Target, an MnmC-like methyltransferase domain-containing protein from Helicobacter: MDKKLLSKDGSYTYFSHLFGECYHSLKDGAYNETLHKYIYPPFYFCDFQNKPLRILDLCFGLGYNSSLAAKAYHDYPNSVCIIAPEIDRGVLEKISTLNCNFTKEQLHILAQEKPLWLAEQICLQVPFGDALEIIPGLERFDIIYLDAFSLKSTPQFWNKEFFALLYAILEERGIMMSYSTHAKIYENARESGFRVYKYKNHFCRKSSIFTKAISLTSPNLLEIF

Starting design, a 63-residue minibinder: MTRLERFLKYFGDDVKDFVKAMENPDESDLEDLLDDDDDDDDLDDDQREARRIVRRLNGEDDD

Predicted starting complex, target first:
């Protein structure tokens, strides 16, 4: 039985017996990790010039990335489309116990694989299935949250072939984030053509940022060659 | 509007401390950034602690 756990910032997460891992860092906190590793970087480092945005959330999990993205983009003046593949439909029951992220009515809509409107211009879709089968049929994305379970548990989402797929589907001026700073992941990303940055802010443990055409400069970034 | 001004507009006062810290990283943050250590050890430690907590909640012994 998967167990609900309290993280350091007072937010809840789960330990998944299927993957042998927590969905989020207990040390960083599920909410804090989401904000600092995934939500803030596109706002801080990019200018999308109010164009329609497409966000890929890999993967839906407990809904922290998609839910907080919808809140962060609430006043964005154009459409926002969030697509968050998920293999385990059981996450919907776990989410219902978190007392955050989504209402039971919203979770019911997601269970039917129907589009969920989180604001007038913000749509979330959670296609259930293997992300490797779902992603090739999708249009490109401006923002990718690479938040799959670890290299040890789900190596198929961290190998060279997957990074090549992510490279192909990220827009030229897009940005991708991940919690992992593993050297093998950096090697795979560099070989696929990404610019790779180690990222550290004061509020969270280090993580990674990947780009294609845009070059980032900040005292909080170290480009990996 | 600058990138920083947009960031503050979308998130408001809640992110002022974040912006200040990003503009002025402290020595510990810079040391973490420059650290060559493979962060797999940190991830493994976090997951090991999670597994230990779950075992205690289930009434199981450590290996």
């Amino acid at each position: 039985m998967d167990k609900k756990l309290l993280s350091k910032d007072g937010s809840y997460t789960y330990f998944s017996h299927l993957f042998g891992e927590c969905y989020h860092s207990l040390k960083d906190g599920a909410y804090n990790e989401t904000l600092h590793k995934y939500i803030y970087p596109p706002f801080y480092f990019c200018d999308f010039q109010n164009k329609p945005l497409r966000i890929l959330d890999l993967c839906f999990g407990l809904g922290y990335n998609s839910s907080l993205a919808a809140k962060a983009y609430h006043d964005y003046p154009n459409s926002v489309c969030i697509i968050a593949p998920e293999i385990d439909r059981g996450v919907l029951e776990k989410i219902s116990t978190l007392n955050c992220n989504f209402t039971k009515e919203q979770l019911h809509i997601l269970a039917q694989e129907k589009p969920l409107w989180l604001a007038e211009q913000i749509c979330l879709q959670v296609p259930f299935g293997d992300a490797l089968e779902i992603i090739p049929g999708l249009e490109r994305f401006d923002i990718i949250y690479l938040d799959a379970f670890s290299l040890k548990s789900t190596p198929q989402f961290w190998n060279k072939e997957f990074f090549a797929l992510l490279y192909a589907i990220l827009e030229e001026r897009g940005i991708m984030m991940s919690y992992s700073t593993h050297a093998k992941i950096y090697e795979n990303a560099r070989e696929s053509g990404f610019r790779v940055y180690k990222y550290k802010n004061h509020f969270c443990r280090k993580s990674s940022i990947f780009t294609k055409a845009i070059s980032l400069t900040s005292p909080n970034l170290l480009e990996i060659f | 509007m600058t990138r920083l001004e947009r960031f503050l507009k979308y998130f408001g006062d809640d992110v002022k401390d974040f912006v200040k810290a990003m503009e002025n990283p402290d020595e510990s943050d810079l040391e973490d950034l420059l650290d060559d250590d493979d962060d797999d050890d940190d991830l493994d430690d976090d997951q090991r602690e999670a597994r230990r907590i779950v075992r205690r909640l289930n009434g199981e012994d450590d290996d």

The site is broad. The binder's first two helices cover an aromatic patch around target Tyr40, Phe43 and Tyr44, and its third lies against target Lys198, Tyr199 and Lys200. An acidic loop then passes target Lys206, and the fourth helix reaches target Glu21 and Phe15. However plausible they seem, all structures and outcomes here are computed, not measured.

## Trial 1

Q: Each trial alters the incumbent, the best binder so far. Can I order Leu33 to Asp without expecting to lose binding?

A: No, predicted binding drops. Leucine nestles between target Lys198 to Lys200 and Asn220 to Leu222. Aspartate reaches only target Lys200, and its salt bridge there apparently cannot repay the lost packing.

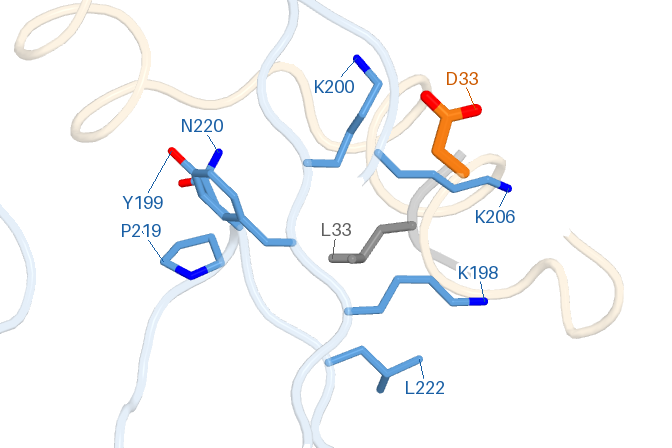
Leu33 to Asp, with the old side chain gray, the new one orange, and target residues including Tyr199, Lys200 and Leu222 blue. These views use one predicted model apiece and draw its polar contacts as dashes; the discussion ignores those that don't recur across predictions.

## Trial 2

Q: Would one expect weaker predicted binding from Leu4 to Ile, Tyr10 to Gln, Phe18 to Tyr and Leu43 to Trp?

A: No, better binding is predicted, and this becomes the incumbent. Binder Tyr18 stays among the aromatic rings and adds a hydrogen bond to target Tyr199. The broad tryptophan keeps leucine's contact with target Tyr179 and extends to Glu21, His24 and Ser25. Binder Ile4 picks up target Phe43, while the glutamine leaves that ring for target Lys71 and His74. Any of the four may contribute.

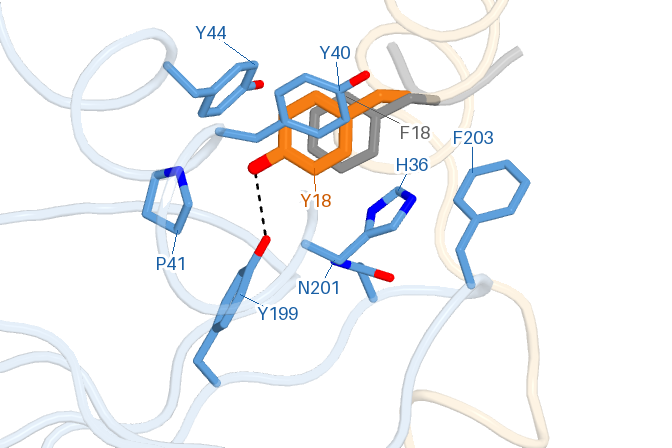
Phe18 to Tyr beside target His36, Tyr40, Tyr44 and Tyr199.

## Trial 3

Q: How does predicted affinity change with Arg3 to Ala, Asp35 to Ala, Asp38 to Val and Asp40 to Thr?

A: It falls sharply, and no reliable bound structure emerges. In the incumbent, the arginine pairs with target Asp47, and the aspartates engage target Lys198 and Ser180 to His182. Removing so many polar anchors may explain the fall.

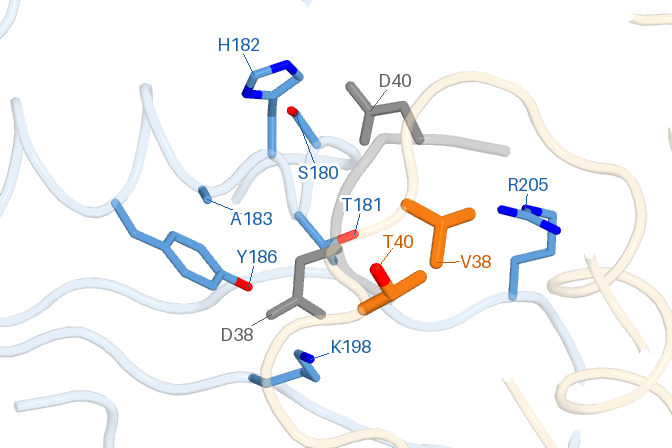
Asp38 to Val and Asp40 to Thr near target Ser180, His182 and Lys198.

## Trial 4

Q: Is predicted binding impaired by Phe11 to Leu?

A: Yes, it is impaired. The ring spans a pocket lined by target Leu35, Ile39, Tyr40, Lys71 and Ala72, of which leucine retains only Tyr40. Hydrophobicity seems insufficient without the ring's reach and shape.

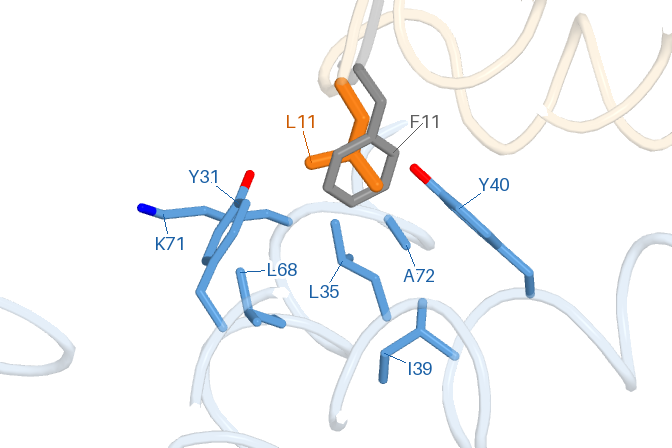
Phe11 to Leu among target Leu35, Tyr40 and Ala72.

## Trial 5

Q: Can I order Arg6 to Asn, Met22 to Phe, Leu33 to Phe and Asp42 to Asn without worrying about predicted binding?

A: No, predicted binding drops steeply. Binder Asn6 lets go of target Asp75 and Tyr76, and binder Asn42, being neutral, loses the salt bridge to target Lys206. Both phenylalanines keep their predecessors' neighbours, so those contacts do not reveal whether the added bulk hurts.

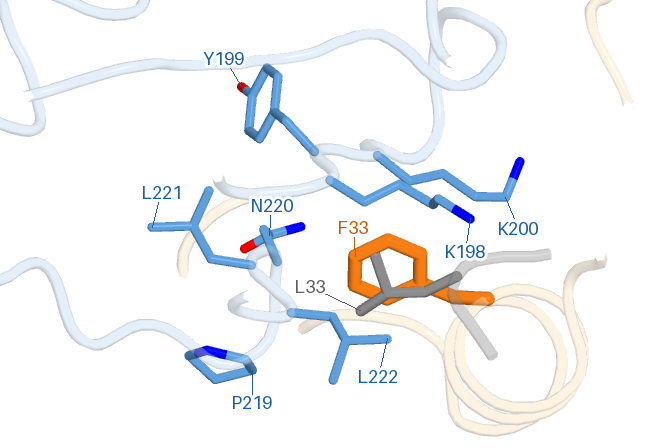
Leu33 to Phe against target Tyr199, Lys200 and Leu222.

## Trial 6

Q: Would one expect Arg3 to Leu, Lys9 to Arg, Asp46 to Glu and Ile53 to Arg to weaken the incumbent's binding?

A: Yes, weaker binding is predicted. Binder positions 3 and 9 give up salt bridges to target Asp47 and Asp75. The longer glutamate adds hydrogen bonds to the backbone of target Leu26 and Lys27, and binder Arg53 adds one at target Leu6, but these gains apparently fall short.

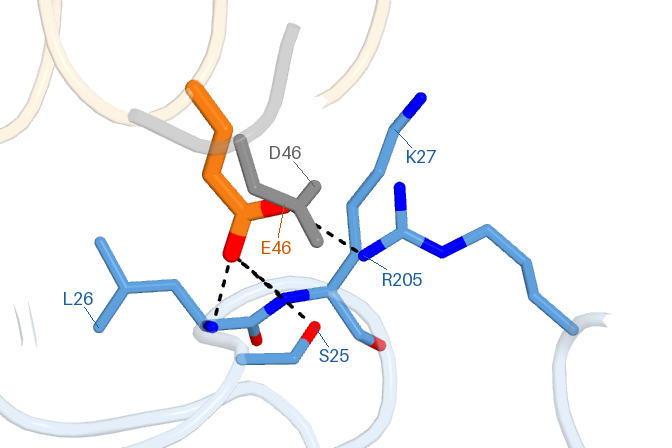
Asp46 to Glu beside target Ser25, Leu26, Lys27 and Arg205.

## Trial 7

Q: What happens to predicted affinity with Phe7 to Leu, Asp26 to Thr and Asn58 to Glu?

A: It rises, and all three replacements are kept. Leucine preserves contact with target Tyr40, Phe43 and Ala72, though not Tyr73. Threonine rests against target His202, where aspartate makes a hydrogen bond. Glutamate lies along target Lys3, trading a hydrogen bond there for one to target His17. No single cause stands out.

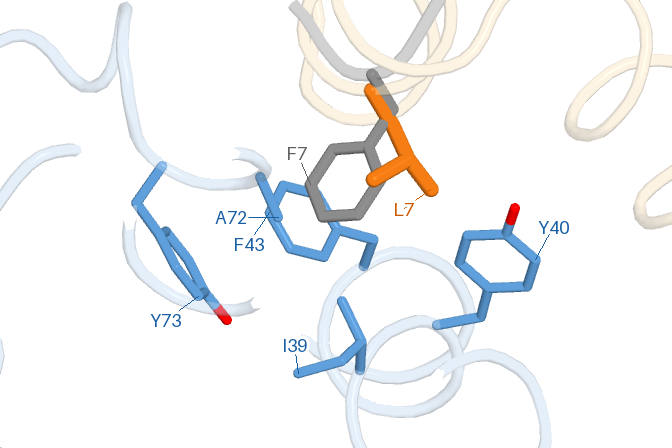
Phe7 to Leu among target Tyr40, Phe43, Ala72 and Tyr73.

## Trial 8

Q: Does Asp35 to Val impair modelled binding?

A: Not at all; modelled binding is enhanced, and valine joins the incumbent. The hydrogen bond to target Lys198 comes from the binder's backbone, so it survives. Valine adds contact with target Lys206, plausibly because a lysine offers a hydrocarbon stem as well as a charge.

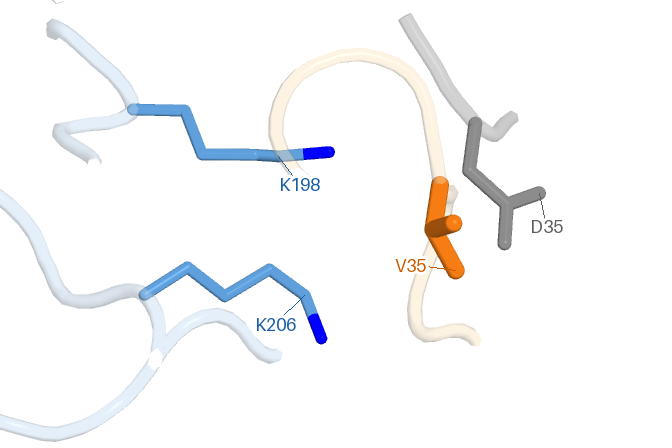
Asp35 to Val with target Lys198 and Lys206.

## Trial 9

Q: Can I order Phe11 to Asn, Asp14 to Glu, Asp32 to Ser and Trp43 to Phe and expect binding to hold?

A: No, a large drop is predicted. The small, polar asparagine vacates the pocket between target Leu35 and Ala72, a likely cost given trial 4. Binder Phe43 loses target His24 and Ser25 and the hydrogen bond to Glu21. The glutamate shifts from target Tyr40 to Tyr31, while serine stays against target Lys200.

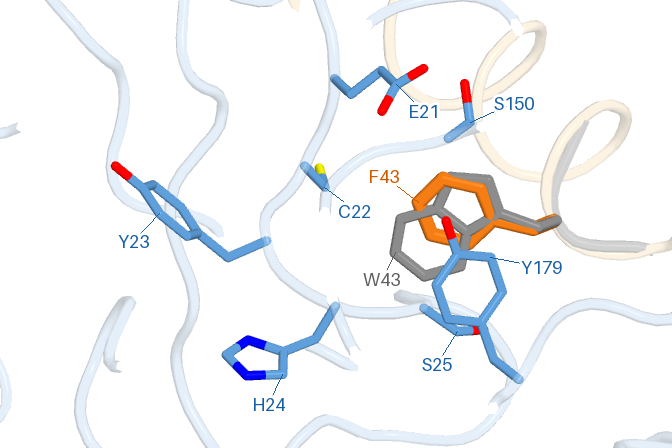
Trp43 to Phe near target Glu21, His24, Ser25 and Tyr179.

## Trial 10

Q: Would one anticipate poorer modelled binding from Gln10 to Ala, Phe11 to Trp, Asp41 to Asn and Asp42 to Glu?

A: Yes, poorer binding is expected. Tryptophan occupies the pocket and adds a hydrogen bond to target Tyr31, so the cost may lie elsewhere. Alanine cannot hydrogen-bond to target Asp75, asparagine releases target Ser180 to His182, and glutamate loses the salt bridge to target Lys206.

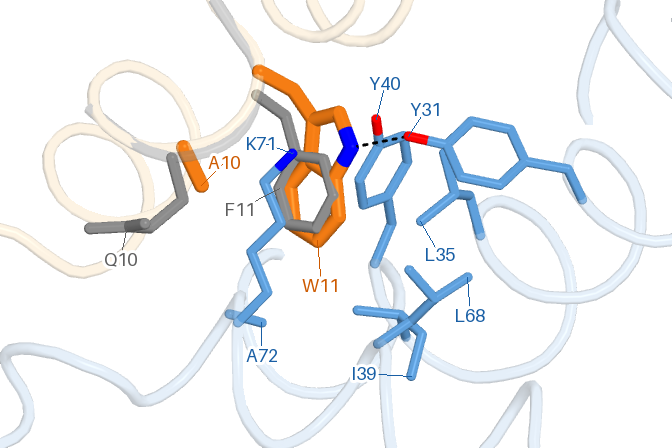
Phe11 to Trp and Gln10 to Ala near target Tyr31, Tyr40 and Lys71.

## Trial 11

Q: How does predicted affinity respond to Leu7 to Asn, Gln10 to Lys, Tyr18 to Phe and Trp43 to Phe?

A: It falls a long way. Lacking tyrosine's hydroxyl and tryptophan's ring nitrogen, the phenylalanines forfeit hydrogen bonds to target Tyr199 and Glu21. Asparagine withdraws from target Tyr40 and Ala72, and lysine, despite its charge, does not pair with target Asp75. These losses cannot be weighed separately.

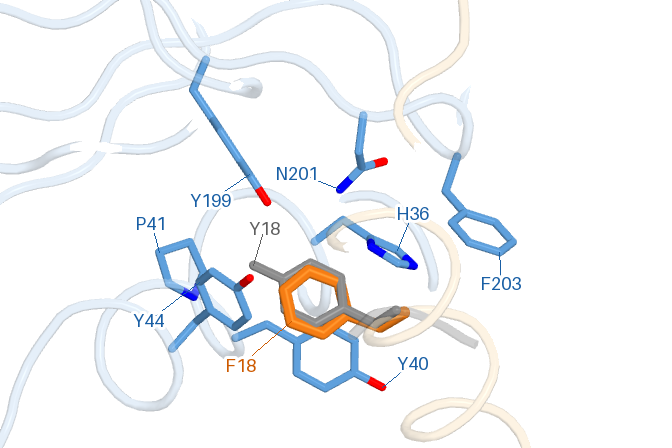
Tyr18 to Phe beside target Tyr40, Tyr199 and Asn201.

## Trial 12

Q: Is computed binding impaired by Arg3 to Phe, Val35 to Ile, Asp41 to Thr and Val54 to Leu?

A: Yes, severely. Phenylalanine finds aromatic neighbours, including target Phe48 and Tyr76, but loses arginine's hydrogen bonds to the backbone of target Phe43 and Cys46. Isoleucine leaves target Lys206, and threonine leaves target Ser180 to His182. Leucine adds target Lys3 and Leu5, yet extra packing seems a poor exchange for these anchors.

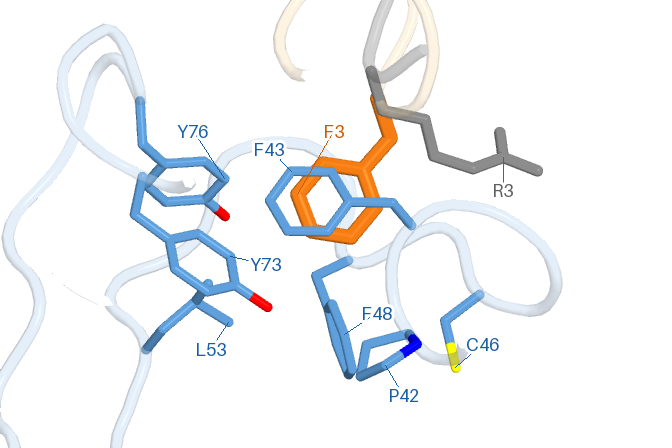
Arg3 to Phe among target Phe43, Cys46, Phe48 and Tyr76.

## Trial 13

Q: Can I order Asp29 to Ala, Asp32 to Gln and Asp46 to Leu without fear of losing predicted binding?

A: No, predicted binding drops heavily. Alanine loses the salt bridge to target Lys200 and the hydrogen bond to His202; leucine loses the equivalent links to target Arg205 and Ser25. Glutamine still touches target Lys200. Stripping acids from opposite these basic residues is the probable cost.

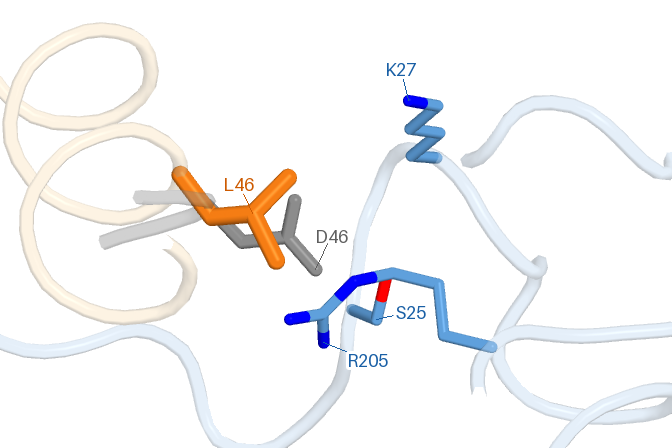
Asp46 to Leu beside target Ser25, Lys27 and Arg205.

## Trial 14

Q: Is weaker binding predicted for Lys9 to Asn, Asp37 to Gln, Arg51 to Ser and Val54 to Leu?

A: Yes, far weaker binding is predicted, and the binder cannot be placed with confidence. The incumbent's lysine and aspartate form salt bridges with target Asp75 and Lys206, while its arginine lies on target Phe15 and bonds to the backbone of Gly20. Losing these may matter, but the new contacts are unknown.

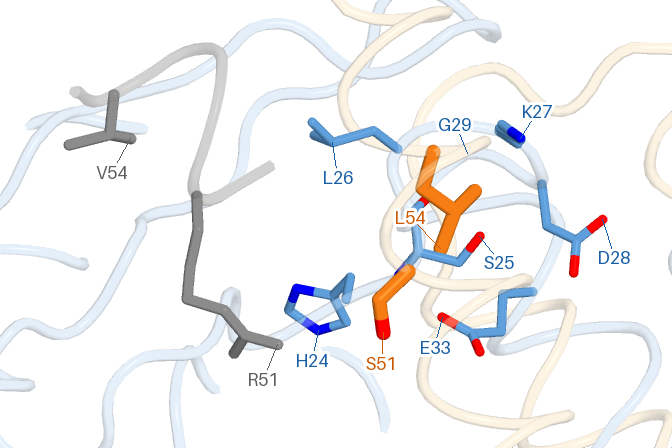
Val54 to Leu and Arg51 to Ser, overlaid on the incumbent's pose, with target His24 to Gly29 and Glu33.

## Trial 15

Q: Where does predicted affinity go with Asp32 to Met, Leu33 to Lys, Asp36 to Ser and Asp39 to Asn?

A: It falls sharply. Lysine keeps only target Leu222, while methionine takes over much of leucine's surface, including target Tyr199 and Leu221. Serine loses a salt bridge to target Lys198, and binder position 39 remains peripheral. As in trial 1, a charge seems ill suited to binder position 33, though here it is not isolated.

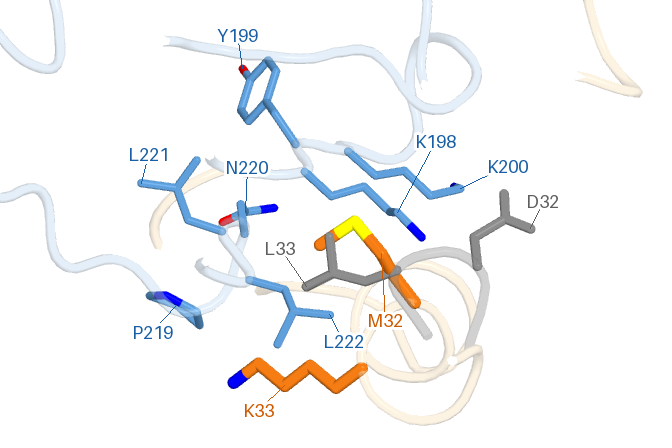
Leu33 to Lys and Asp32 to Met near target Tyr199 and Leu222, with the incumbent overlaid on the new pose.

## Trial 16

Q: Is predicted binding impaired by Asp32 to Leu, Asp37 to Pro and Glu58 to Pro?

A: Yes, greatly, and the bound arrangement is uncertain. Binder Asp37 has a backbone hydrogen bond with target Ala183, and binder Asp32 and Glu58 touch target Lys200 and Lys3. Proline restricts the backbone and lacks an amide hydrogen, so it may distort the loop or the last helix.

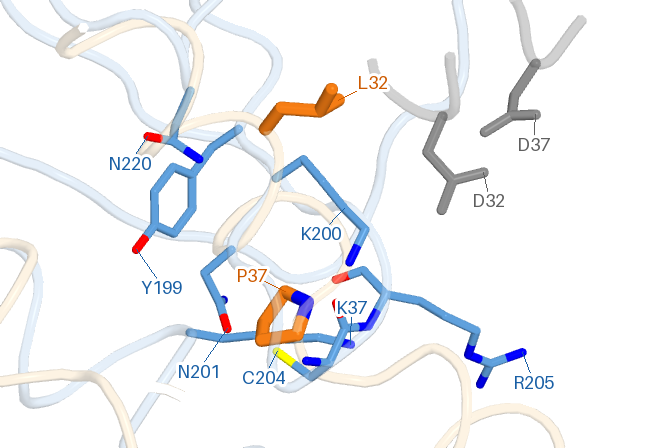
Asp32 to Leu and Asp37 to Pro, overlaid on the incumbent's pose, with target Tyr199, Lys200 and Arg205.

## Trial 17

Q: Can I order Gln47 to Arg without worrying about losing modelled binding?

A: No, binding is predicted to drop. Glutamine hydrogen-bonds to the backbone of target Cys22. Arginine exchanges that for a salt bridge to target Glu21 but also approaches target Lys152, where repulsion may offset the gain.

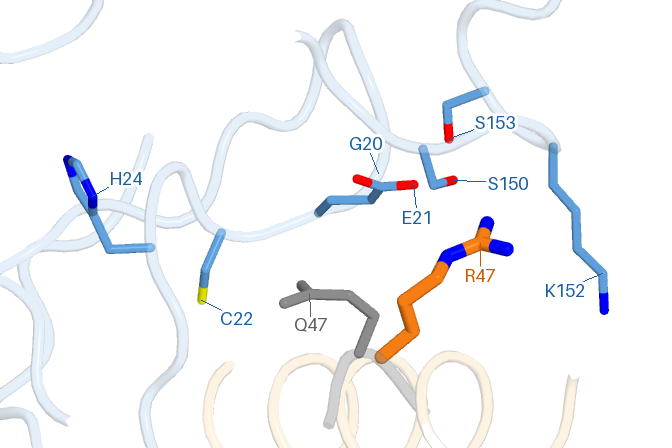
Gln47 to Arg near target Glu21, Cys22 and Lys152.

## Trial 18

Q: Would one anticipate weaker computed binding from Leu34 to His, Asp37 to Glu and Gln47 to Glu?

A: Yes, weaker binding is predicted. Binder Glu47 loses the bond to target Cys22 and puts a like charge beside target Glu21. Binder Glu37 keeps its backbone bond and gains packing but loses target Thr181 and Lys206. Histidine settles against target Leu222, apparently without compensating.

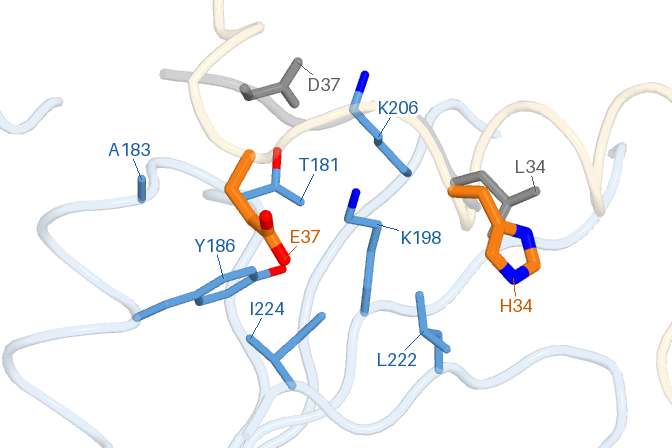
Asp37 to Glu and Leu34 to His near target Thr181, Lys206 and Leu222.

## What the target wants

The best design is the incumbent from trial 8: MTRIERLLKQFGDDVKDYVKAMENPTESDLEDLLVDDDDDDDWDDDQREARRIVRRLEGEDDD

It carries Leu4 to Ile, Phe7 to Leu, Tyr10 to Gln, Phe18 to Tyr, Asp26 to Thr, Asp35 to Val, Leu43 to Trp and Asn58 to Glu. Its interface is confidently modelled, and its predicted binding is far better than the starting design's.

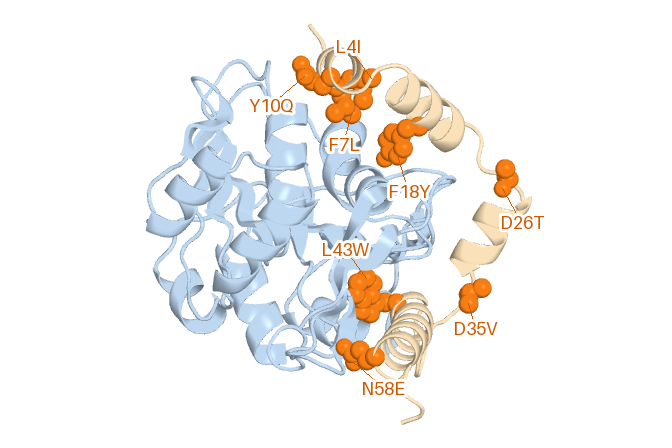
The final complex, with the target pale blue, the binder pale orange and the replaced side chains as orange spheres.

Single replacements teach most clearly. In the binder, the predictions favor phenylalanine at 11 to fill a pocket, leucine at 33 for broad nonpolar packing, valine at 35 against target Lys206, and neutral glutamine at 47 between opposite target charges.

Grouped replacements suggest, less firmly, hydrogen-bonding aromatics at binder positions 18 and 43, arginine at 3, and aspartates at 29, 37, 41, 42 and 46 facing the target's basic and polar loops. The predictions discourage a charge at binder position 33 or 47, a smaller side chain at 11, and removing several acids at once.